A phenylalanine in a helix near the N-terminus marks one end of the binding site on this target, a DUF5678 domain-containing protein from Nitrososphaeria. From there, the site runs along helices and across strands and loops, mixing leucines and tyrosines with charged residues. The binder is a helical miniprotein of 81 residues.

Target sequence: MNPQMFMDFELDKLRELKDNYKWLYSNYEVFKRNYKNQFIAIKDEVHLDNDIDLERLLQRLKQNNFNGPIAIEYIYG

Starting binder: DEDEEKEETLEEMKEILLEILKRVIRVFFKSKGSPVDVEEVIKDLKEEIEEANLDELFRLFRKVLRKLRDDGFSFVFSYLP

This is the structural model for those sequences.
Amino acid sequence: MNPQMFMDFELDKLRELKDNYKWLYSNYEVFKRNYKNQFIAIKDEVHLDNDIDLERLLQRLKQNNFNGPIAIEYIYG
Amino acid sequence: DEDEEKEETLEEMKEILLEILKRVIRVFFKSKGSPVDVEEVIKDLKEEIEEANLDELFRLFRKVLRKLRDDGFSFVFSYLP
């Protein structure tokens, strides 16, 4: 893959991921009250999954074959 | 022309990539309890990204993906971009 193809293809996905993080942070206080001290996964304004263990969370996301960018964040309590 | 559009697109990609990588790095090191100075890693990454041309940014992105894959985050960029 050359750099120009990389830029064209990945930029749209990066924008989508940025939007997923934006929505996550707009709702952070809700997540803080419900999922403190956990890792959370967000895509397209949907809470997909959460876990206190990041590797377990990531493995379940992989098993479910979610497509497209997922915002993963730690919720501080 | 294409050069102006490419420069704008490159700068947008840098901004978004840096924002995302900072979050991924903080999450990763939080999960591992690493003694590594996360803010120093982020500072070094920011400097490298800011000065990169397109080729350098592409190589940096692939290097970060490889490092995350080696540390067990191999799916990260199927979910990130």

Every structure here is predicted, and every reported effect is computed from the modelled interface rather than measured. Each step places mutations in the template, meaning the best binder so far, and compares the variant with it. Mutations and headings always refer to binder positions.

## Step 1: Phe58 and Tyr79

The first variant is p.Phe58Tyr/p.Tyr79Leu. Phe58, in helix 3, rests against target Pro3 and Phe6, while Tyr79, in the tail, has no lasting partner. The predicted outcome is a gain in binding, and both mutations enter the template. Tyr58 keeps an aromatic ring against target Phe6 but leaves Pro3, and Leu79 stays unengaged. These contacts do not explain the improvement.

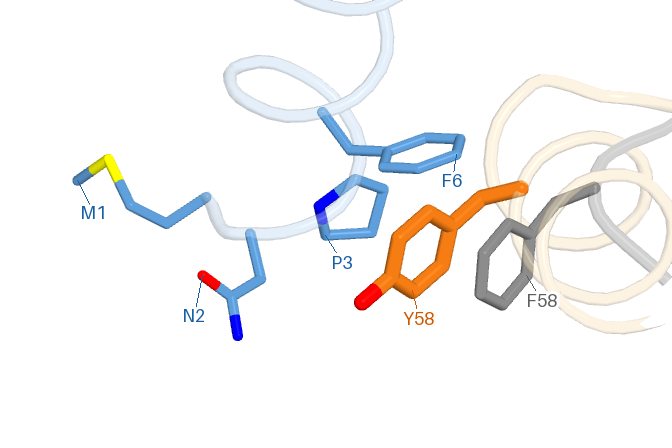
Position 58 in p.Phe58Tyr, with the old side chain gray, the new one orange, and target Met1, Asn2, Pro3 and Phe6 blue. In every panel, a dashed line is a polar contact in that particular model; the text counts only contacts that most of the models share.

## Step 2: Thr9 and Lys30

In p.Thr9Lys/p.Lys30Ile, both positions lie in helix 1. Thr9 touches target Leu11, and Lys30 lies against target Phe39, Tyr74 and Tyr76. The computed verdict is stabilizing for binding, so both are carried forward. Lys9 now reaches target Met7 as well, while Ile30 meets the same rings as before. Isoleucine plausibly suits that aromatic patch better than a charged side chain, though either mutation could be responsible.

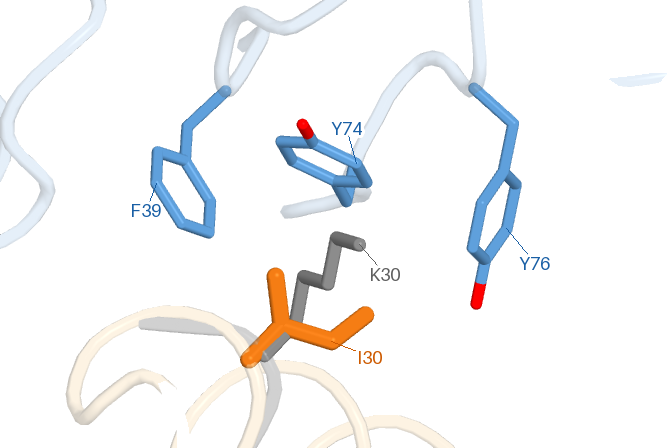
The mutation p.Lys30Ile beside target Phe39, Tyr74 and Tyr76.

## Step 3: Phe75 and Leu79

Next comes p.Phe75Asn/p.Leu79Asn. Phe75, in helix 4, nestles among target Leu58, Leu61, Ile70 and Ile72, whereas Leu79 has no regular contact. Predicted affinity turns out about unchanged, and the template stays. Asn75 gives up the hydrophobic packing but forms a backbone-to-backbone hydrogen bond with target Ile70, which may compensate. Asn79 only grazes target Lys13 and Gly68.

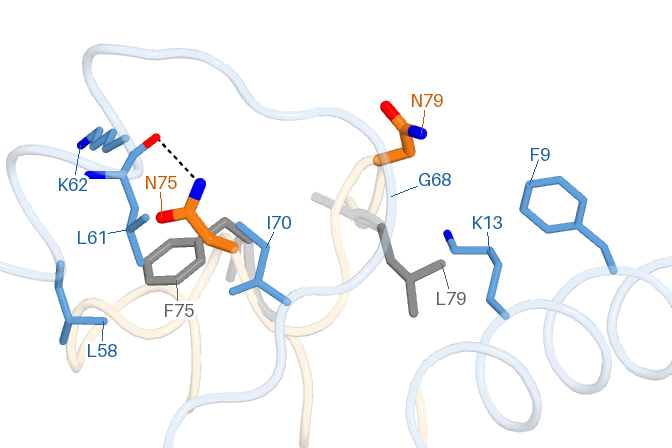
The mutations p.Phe75Asn/p.Leu79Asn, with target residues including Lys13, Leu58, Leu61, Gly68 and Ile70.

## Step 4: Lys6 and Glu12

The pair p.Lys6Arg/p.Glu12Arg alters the start of helix 1. Lys6 brushes target Gln4 and Met7, while Glu12 touches target Leu11 and forms a salt bridge with Arg15. With these arginines in the sequence, affinity is expected to be lower. Arg6 settles against target Met7 and binder Val76 gains target Ile70 and Ile72, but Arg12 puts a positive charge beside target Arg15. Trading attraction for repulsion is the likely cost, and the variant is dropped.

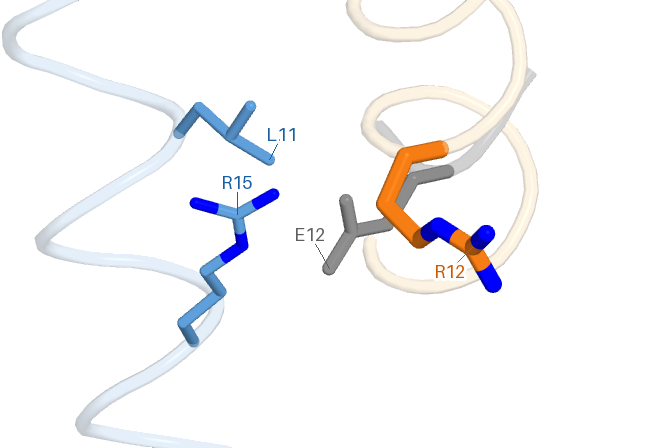
The mutation p.Glu12Arg near target Leu11 and Arg15.

## Step 5: Phe75 and Ser78

With p.Phe75Tyr/p.Ser78Ala, the ring among target Leu58, Leu61, Ile70 and Ile72 acquires a hydroxyl. Ser78, in the tail, starts out hydrogen-bonded to the backbone of target Gly68. The variant's modelled affinity probably stays level with the template, which is retained. Tyr75 lies against target Leu61 and Lys62 and hydrogen-bonds to the latter's backbone, while Ala78 disengages. The new bond may offset the lost contacts.

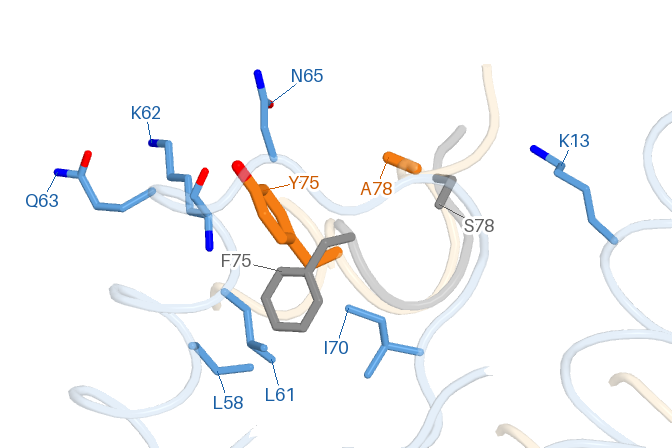
The mutations p.Phe75Tyr/p.Ser78Ala, with target residues including Leu58, Leu61, Lys62 and Ile70.

## Step 6: Leu10 and Leu79

In p.Leu10Val/p.Leu79Arg, the outgoing Leu10 leans on target Met7 from helix 1, and Leu79 has no settled partner. Under these mutations, predicted affinity holds steady, so neither is kept. The shorter Val10 only skims target Met7, and Arg79 finds no partner either. Close packing at position 10 seems dispensable here.

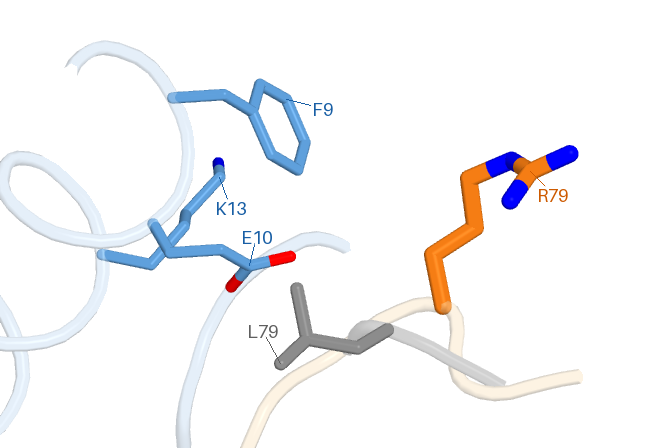
The mutation p.Leu79Arg, with target Phe9, Glu10 and Lys13.

## Step 7: Arg23 and helix 4

This variant is p.Arg23Val/p.Asp71Tyr/p.Phe73Met/p.Phe77Val. Arg23, in helix 1, lies along target Tyr21 and Tyr25, hydrogen-bonds to Tyr25 and pairs with Glu73. Asp71 grazes target Leu58, Phe73 covers target Leu54 and Leu58, and Phe77 meets target Leu14 and Leu17.

The computed outcome is a wash, leaving the template in place. Val23 retains only target Tyr21, Met73 just brushes its leucines, and Tyr71 and Val77 make no lasting contact. The contacts do not reveal why so much can be shed.

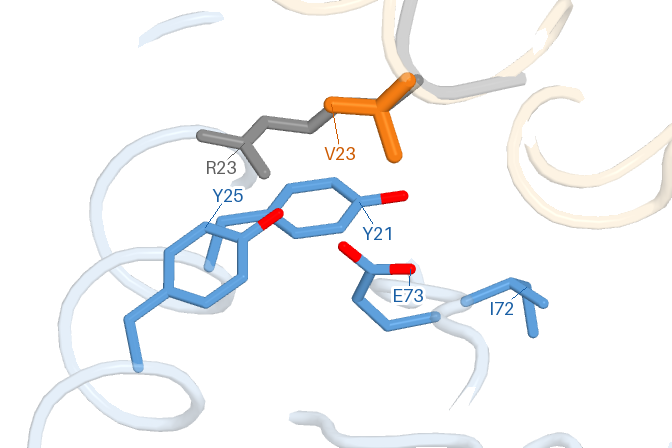
The mutation p.Arg23Val near target Tyr21, Tyr25, Ile72 and Glu73.

## Step 8: Met13 and Ile20

The mutations p.Met13Leu/p.Ile20Leu both fall on the binding face of helix 1. Met13 fits among target Phe6, Met7, Leu11 and Leu14, and Ile20 touches target Leu17 and Tyr21. The predicted verdict is destabilizing, and the pair is set aside. Leu13 no longer reaches target Leu14, which Leu20 picks up. Hydrophobic character is conserved, so shape may matter: branched leucine could fit less well than flexible methionine, although position 20 may share the blame.

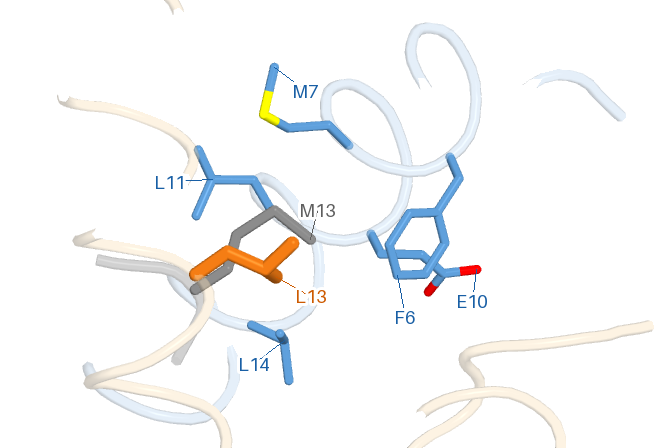
The mutation p.Met13Leu among target Phe6, Met7, Glu10, Leu11 and Leu14.

## Step 9: Phe61 and Ser78

In p.Phe61Leu/p.Ser78Asp, the helix 3 ring being replaced touches target Phe6 and Glu10, and Ser78 bonds to the backbone of target Gly68. Modelled affinity comes out much the same, and the template stands. Leu61 loses touch with the target, while Asp78 meets target Gly68 and Pro69 and makes a backbone hydrogen bond with Lys13. Binder Leu79 reaches target Leu14, and binder Leu80 reaches target Phe6 and Glu10, so the tail may cover for the missing ring.

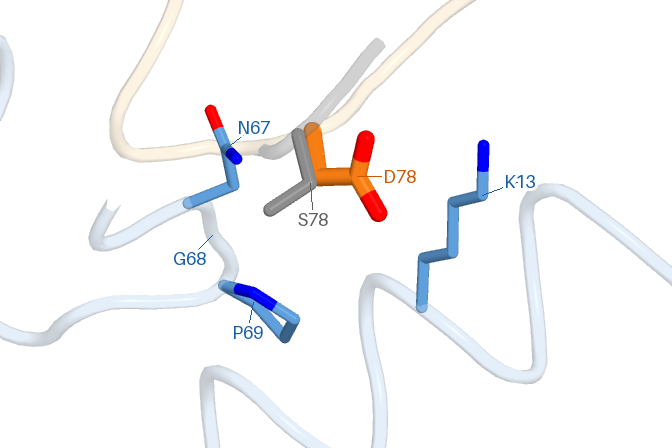
The mutation p.Ser78Asp beside target Lys13, Asn67, Gly68 and Pro69.

## Step 10: Arg23 and Ser78

The aspartate returns in p.Arg23Trp/p.Ser78Asp. Arg23 engages target Tyr21, Tyr25 and Glu73, and Ser78 engages target Gly68. Once these mutations are in, affinity is predicted to be lower, so they are discarded. Trp23 keeps both tyrosines and the Tyr25 hydrogen bond but lacks the salt bridge, and binder Ile20 loses target Tyr21. Asp78 bonds with target Lys13 and Gly68. Since the step 7 variant tolerates losing that bridge and the step 9 variant tolerates Asp78, tryptophan's bulk is the likelier problem.

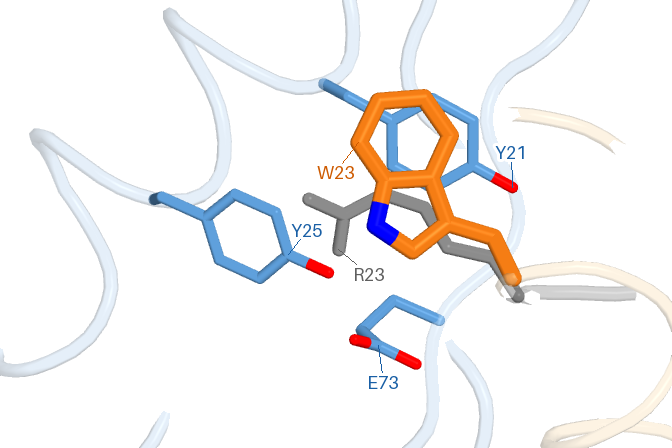
The mutation p.Arg23Trp near target Tyr21, Tyr25 and Glu73.

## Step 11: Arg23, Pro35, Gly72 and Leu80

Now consider p.Arg23Lys/p.Pro35Glu/p.Gly72Leu/p.Leu80Asn. Arg23 again starts against target Tyr21, Tyr25 and Glu73, while Gly72, in helix 4, makes only glancing contact with target Leu58. Loop residues Pro35 and Leu80 have no regular partners. The variant's computed affinity probably rises above the template's, and all four mutations are adopted.

Lys23 preserves the tyrosine contacts and hydrogen bond without the salt bridge, and Glu35 and Asn80 remain unengaged. Leu72 lodges against target Leu54 and Ile72. Nearby, binder Asp71 gains target Leu58 and a salt bridge with Lys62, while binder Phe75 trades target Leu58 for Lys62. Filling hydrophobic space where glycine offers no side chain is an attractive explanation, but no variant isolates it.

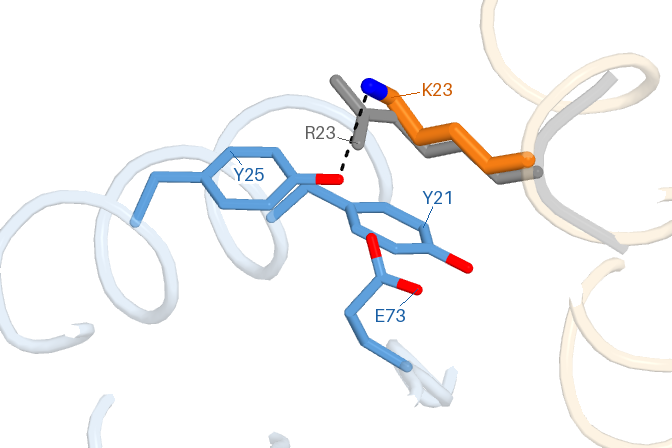
The mutation p.Arg23Lys near target Tyr21, Tyr25 and Glu73.

## Step 12: Phe28 and Asp37

The pair p.Phe28Tyr/p.Asp37Glu changes a helix 1 residue and a loop residue, neither in sustained contact with the target. Predicted affinity holds steady, and the template is unaltered. Tyr28 and Glu37 also stay clear of the interface, which probably explains why these conservative swaps matter little.

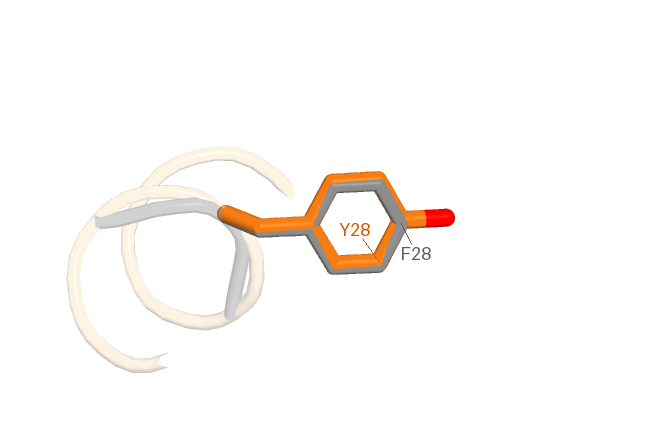
The mutation p.Phe28Tyr, with no target residue near enough to draw.

## Step 13: Ile16 and Leu65

In p.Ile16Leu/p.Leu65Lys, the original Ile16 extends from helix 1 to target Leu14, Arg15 and Lys18, while Leu65, in helix 3, has no lasting partner. The modelled outcome is a draw, and neither mutation is retained. Leu16 meets the same residues, and Lys65 stays off the target. Either isomer seems able to lie along the leucine and the carbon stems of its basic neighbours.

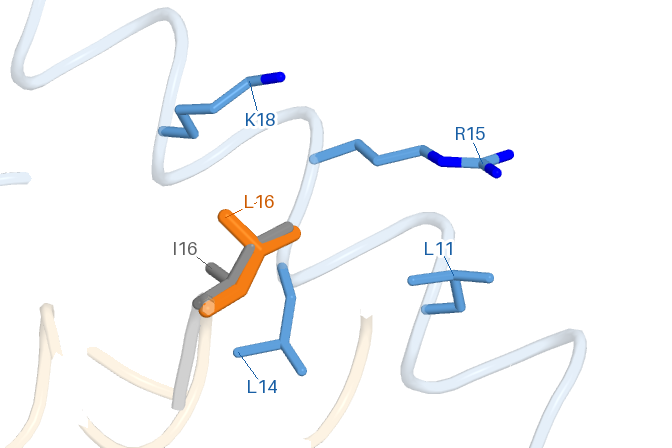
The mutation p.Ile16Leu beside target Leu11, Leu14, Arg15 and Lys18.

## Step 14: Lys23, Ser31 and helix 3

The next variant is p.Lys23Arg/p.Ser31Asn/p.Leu57Ile/p.Phe61Met. Lys23 holds target Tyr21 and Tyr25, Ser31 touches target Phe39 and Leu54, Leu57 grazes target Phe6, and Phe61 meets target Phe6 and Glu10. The computed verdict is destabilizing, so the template stays.

Arg23, Asn31 and Ile57 keep their predecessors' partners, while Met61 retains only target Phe6. Binder Phe75 regains target Leu58, but binder Met13 and Leu54 both lose target Phe6. Looser packing around that ring may be the cause, though it cannot be traced to one mutation.

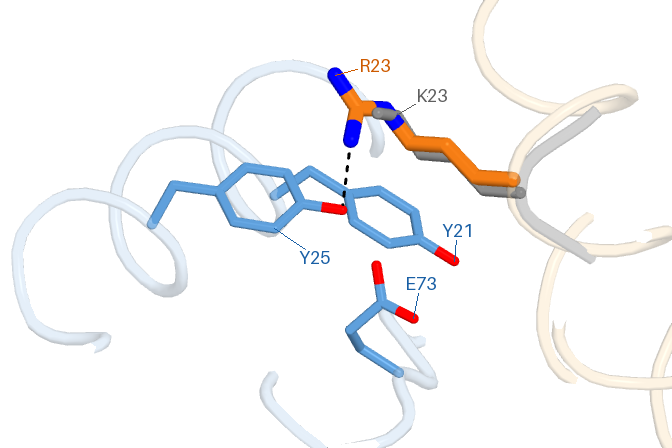
The mutation p.Lys23Arg near target Tyr21, Tyr25 and Glu73.

## Step 15: Ile16 and Arg62

With p.Ile16Leu/p.Arg62Lys, the isoleucine against target Leu14, Arg15 and Lys18 is replaced again, along with an unengaged arginine in helix 3. Predicted affinity proves essentially unchanged, as does the template. Leu16 keeps those partners, and binder Lys62 finds none. Binder Met13 exchanges target Leu11 and Leu14 for Glu10, suggesting that the lost Leu14 contact alone does not explain step 8.

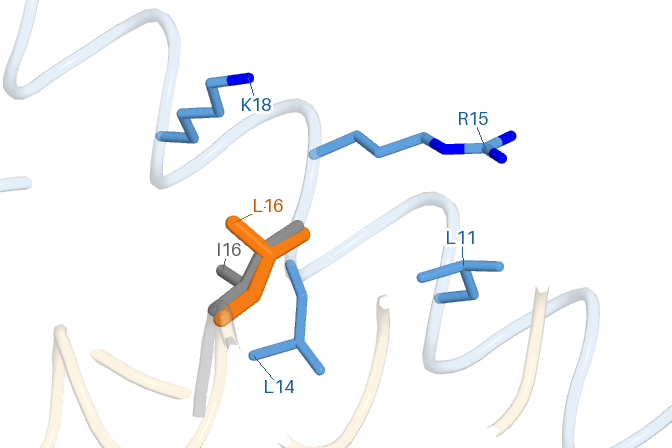
The mutation p.Ile16Leu, with target Leu11, Leu14, Arg15 and Lys18.

## Step 16: Helices 1 and 3

Here the mutations are p.Lys6Pro/p.Lys9Asp/p.Tyr58Leu/p.Phe61Leu. Lys6 and Lys9 both touch target Met7, and in this template Lys9 also meets target Leu11 and forms a salt bridge with Asp8. Tyr58 and Phe61 flank target Phe6, with Phe61 reaching Glu10 too. Affinity is expected to be lower with these in place, and the variant is dropped.

Pro6 merely brushes target Gln4, and Asp9 keeps target Leu11 but faces the like charge of Asp8. Leu58 still touches target Phe6, whereas Leu61 disengages. Binder Met13 and Leu54 lose that ring, and Met13 also swaps target Leu11 for Glu10. Repulsion and thinner packing could both contribute.

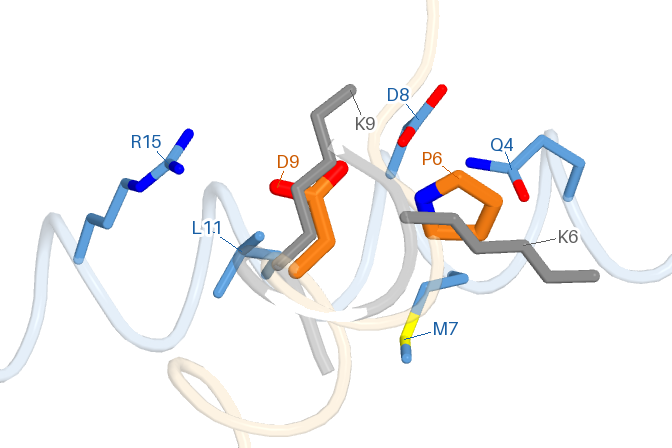
The mutations p.Lys6Pro/p.Lys9Asp, with target Gln4, Met7, Asp8, Leu11 and Arg15.

## Step 17: Leu10 and Ser78

In p.Leu10Ala/p.Ser78Asn, the outgoing Leu10 skims target Met7. Ser78 now sits against target Lys13, Gly68 and Pro69, with a backbone hydrogen bond to Lys13. The variant's modelled affinity probably sinks below the template's, so it is not kept.

Ala10 still grazes target Met7, while Asn78 loses target Lys13. Binder Lys6 gains target Gln4 and binder Arg62 gains target Phe6, but binder Leu54 loses Phe6. Earlier variants tolerate alanine and aspartate at position 78, so the Phe6 rearrangement may matter more than the serine, though the cause remains uncertain.

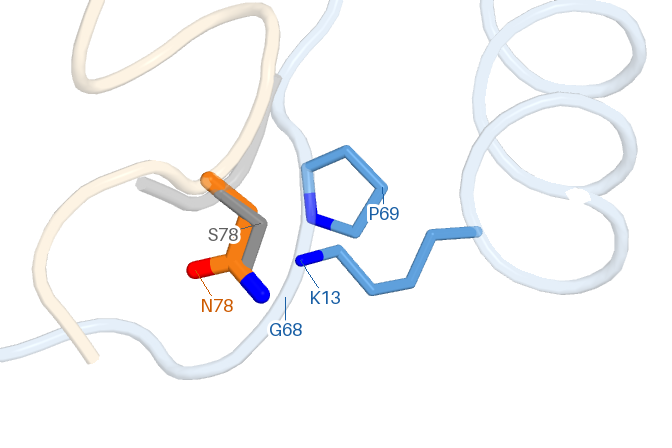
The mutation p.Ser78Asn beside target Lys13, Gly68 and Pro69.

## What the target wants

The best design is the template from step 11, which combines the mutations of steps 1, 2 and 11. It is predicted to bind far better than the starting binder, and its modelled interface is a confident one.

Final binder: DEDEEKEEKLEEMKEILLEILKKVIRVFFISKGSEVDVEEVIKDLKEEIEEANLDELYRLFRKVLRKLRDDLFSFVFSLNP

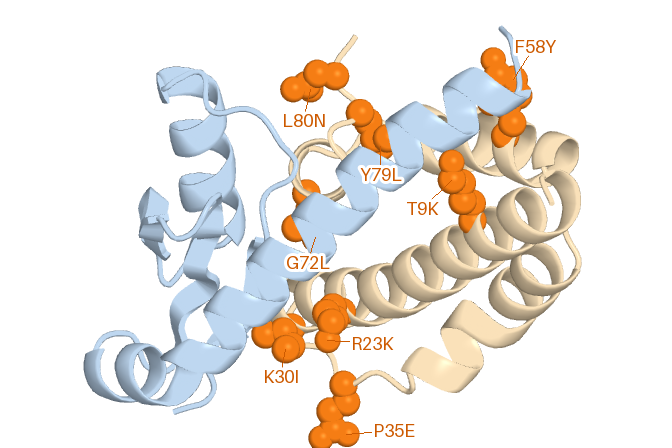
The final complex, with the target pale blue, the binder pale orange and side chains that differ from the start as orange spheres.

The predictions favor a close hydrophobic enclosure for target Phe6, built from binder Met13, Leu54, Tyr58 and Phe61. Along binder helix 1, they favor Lys9 opposite target Asp8 and Glu12 opposite target Arg15. Position 16 takes isoleucine or leucine, Ile20 meets target Leu17 and Tyr21, and a slender Lys23 lies along target Tyr21 and Tyr25. Nonpolar Val27 and Ile30, with the small Ser31, cover the region around target Phe39.

In binder helix 4, the favored design sets Leu72 against target Leu54 and Ile72, and Asp71 opposite target Lys62. Binder Phe75, Val76 and Phe77 extend the hydrophobic surface, although positions 75 and 77 appear tolerant of change, as does position 79 in the tail.

The predictions argue against like charges beside target Asp8 or Arg15, tryptophan at binder position 23, leucines at 13 and 20 together, and changes that pull binder Leu54 away from target Phe6. Because every step combines mutations, these preferences are inferences about individual positions.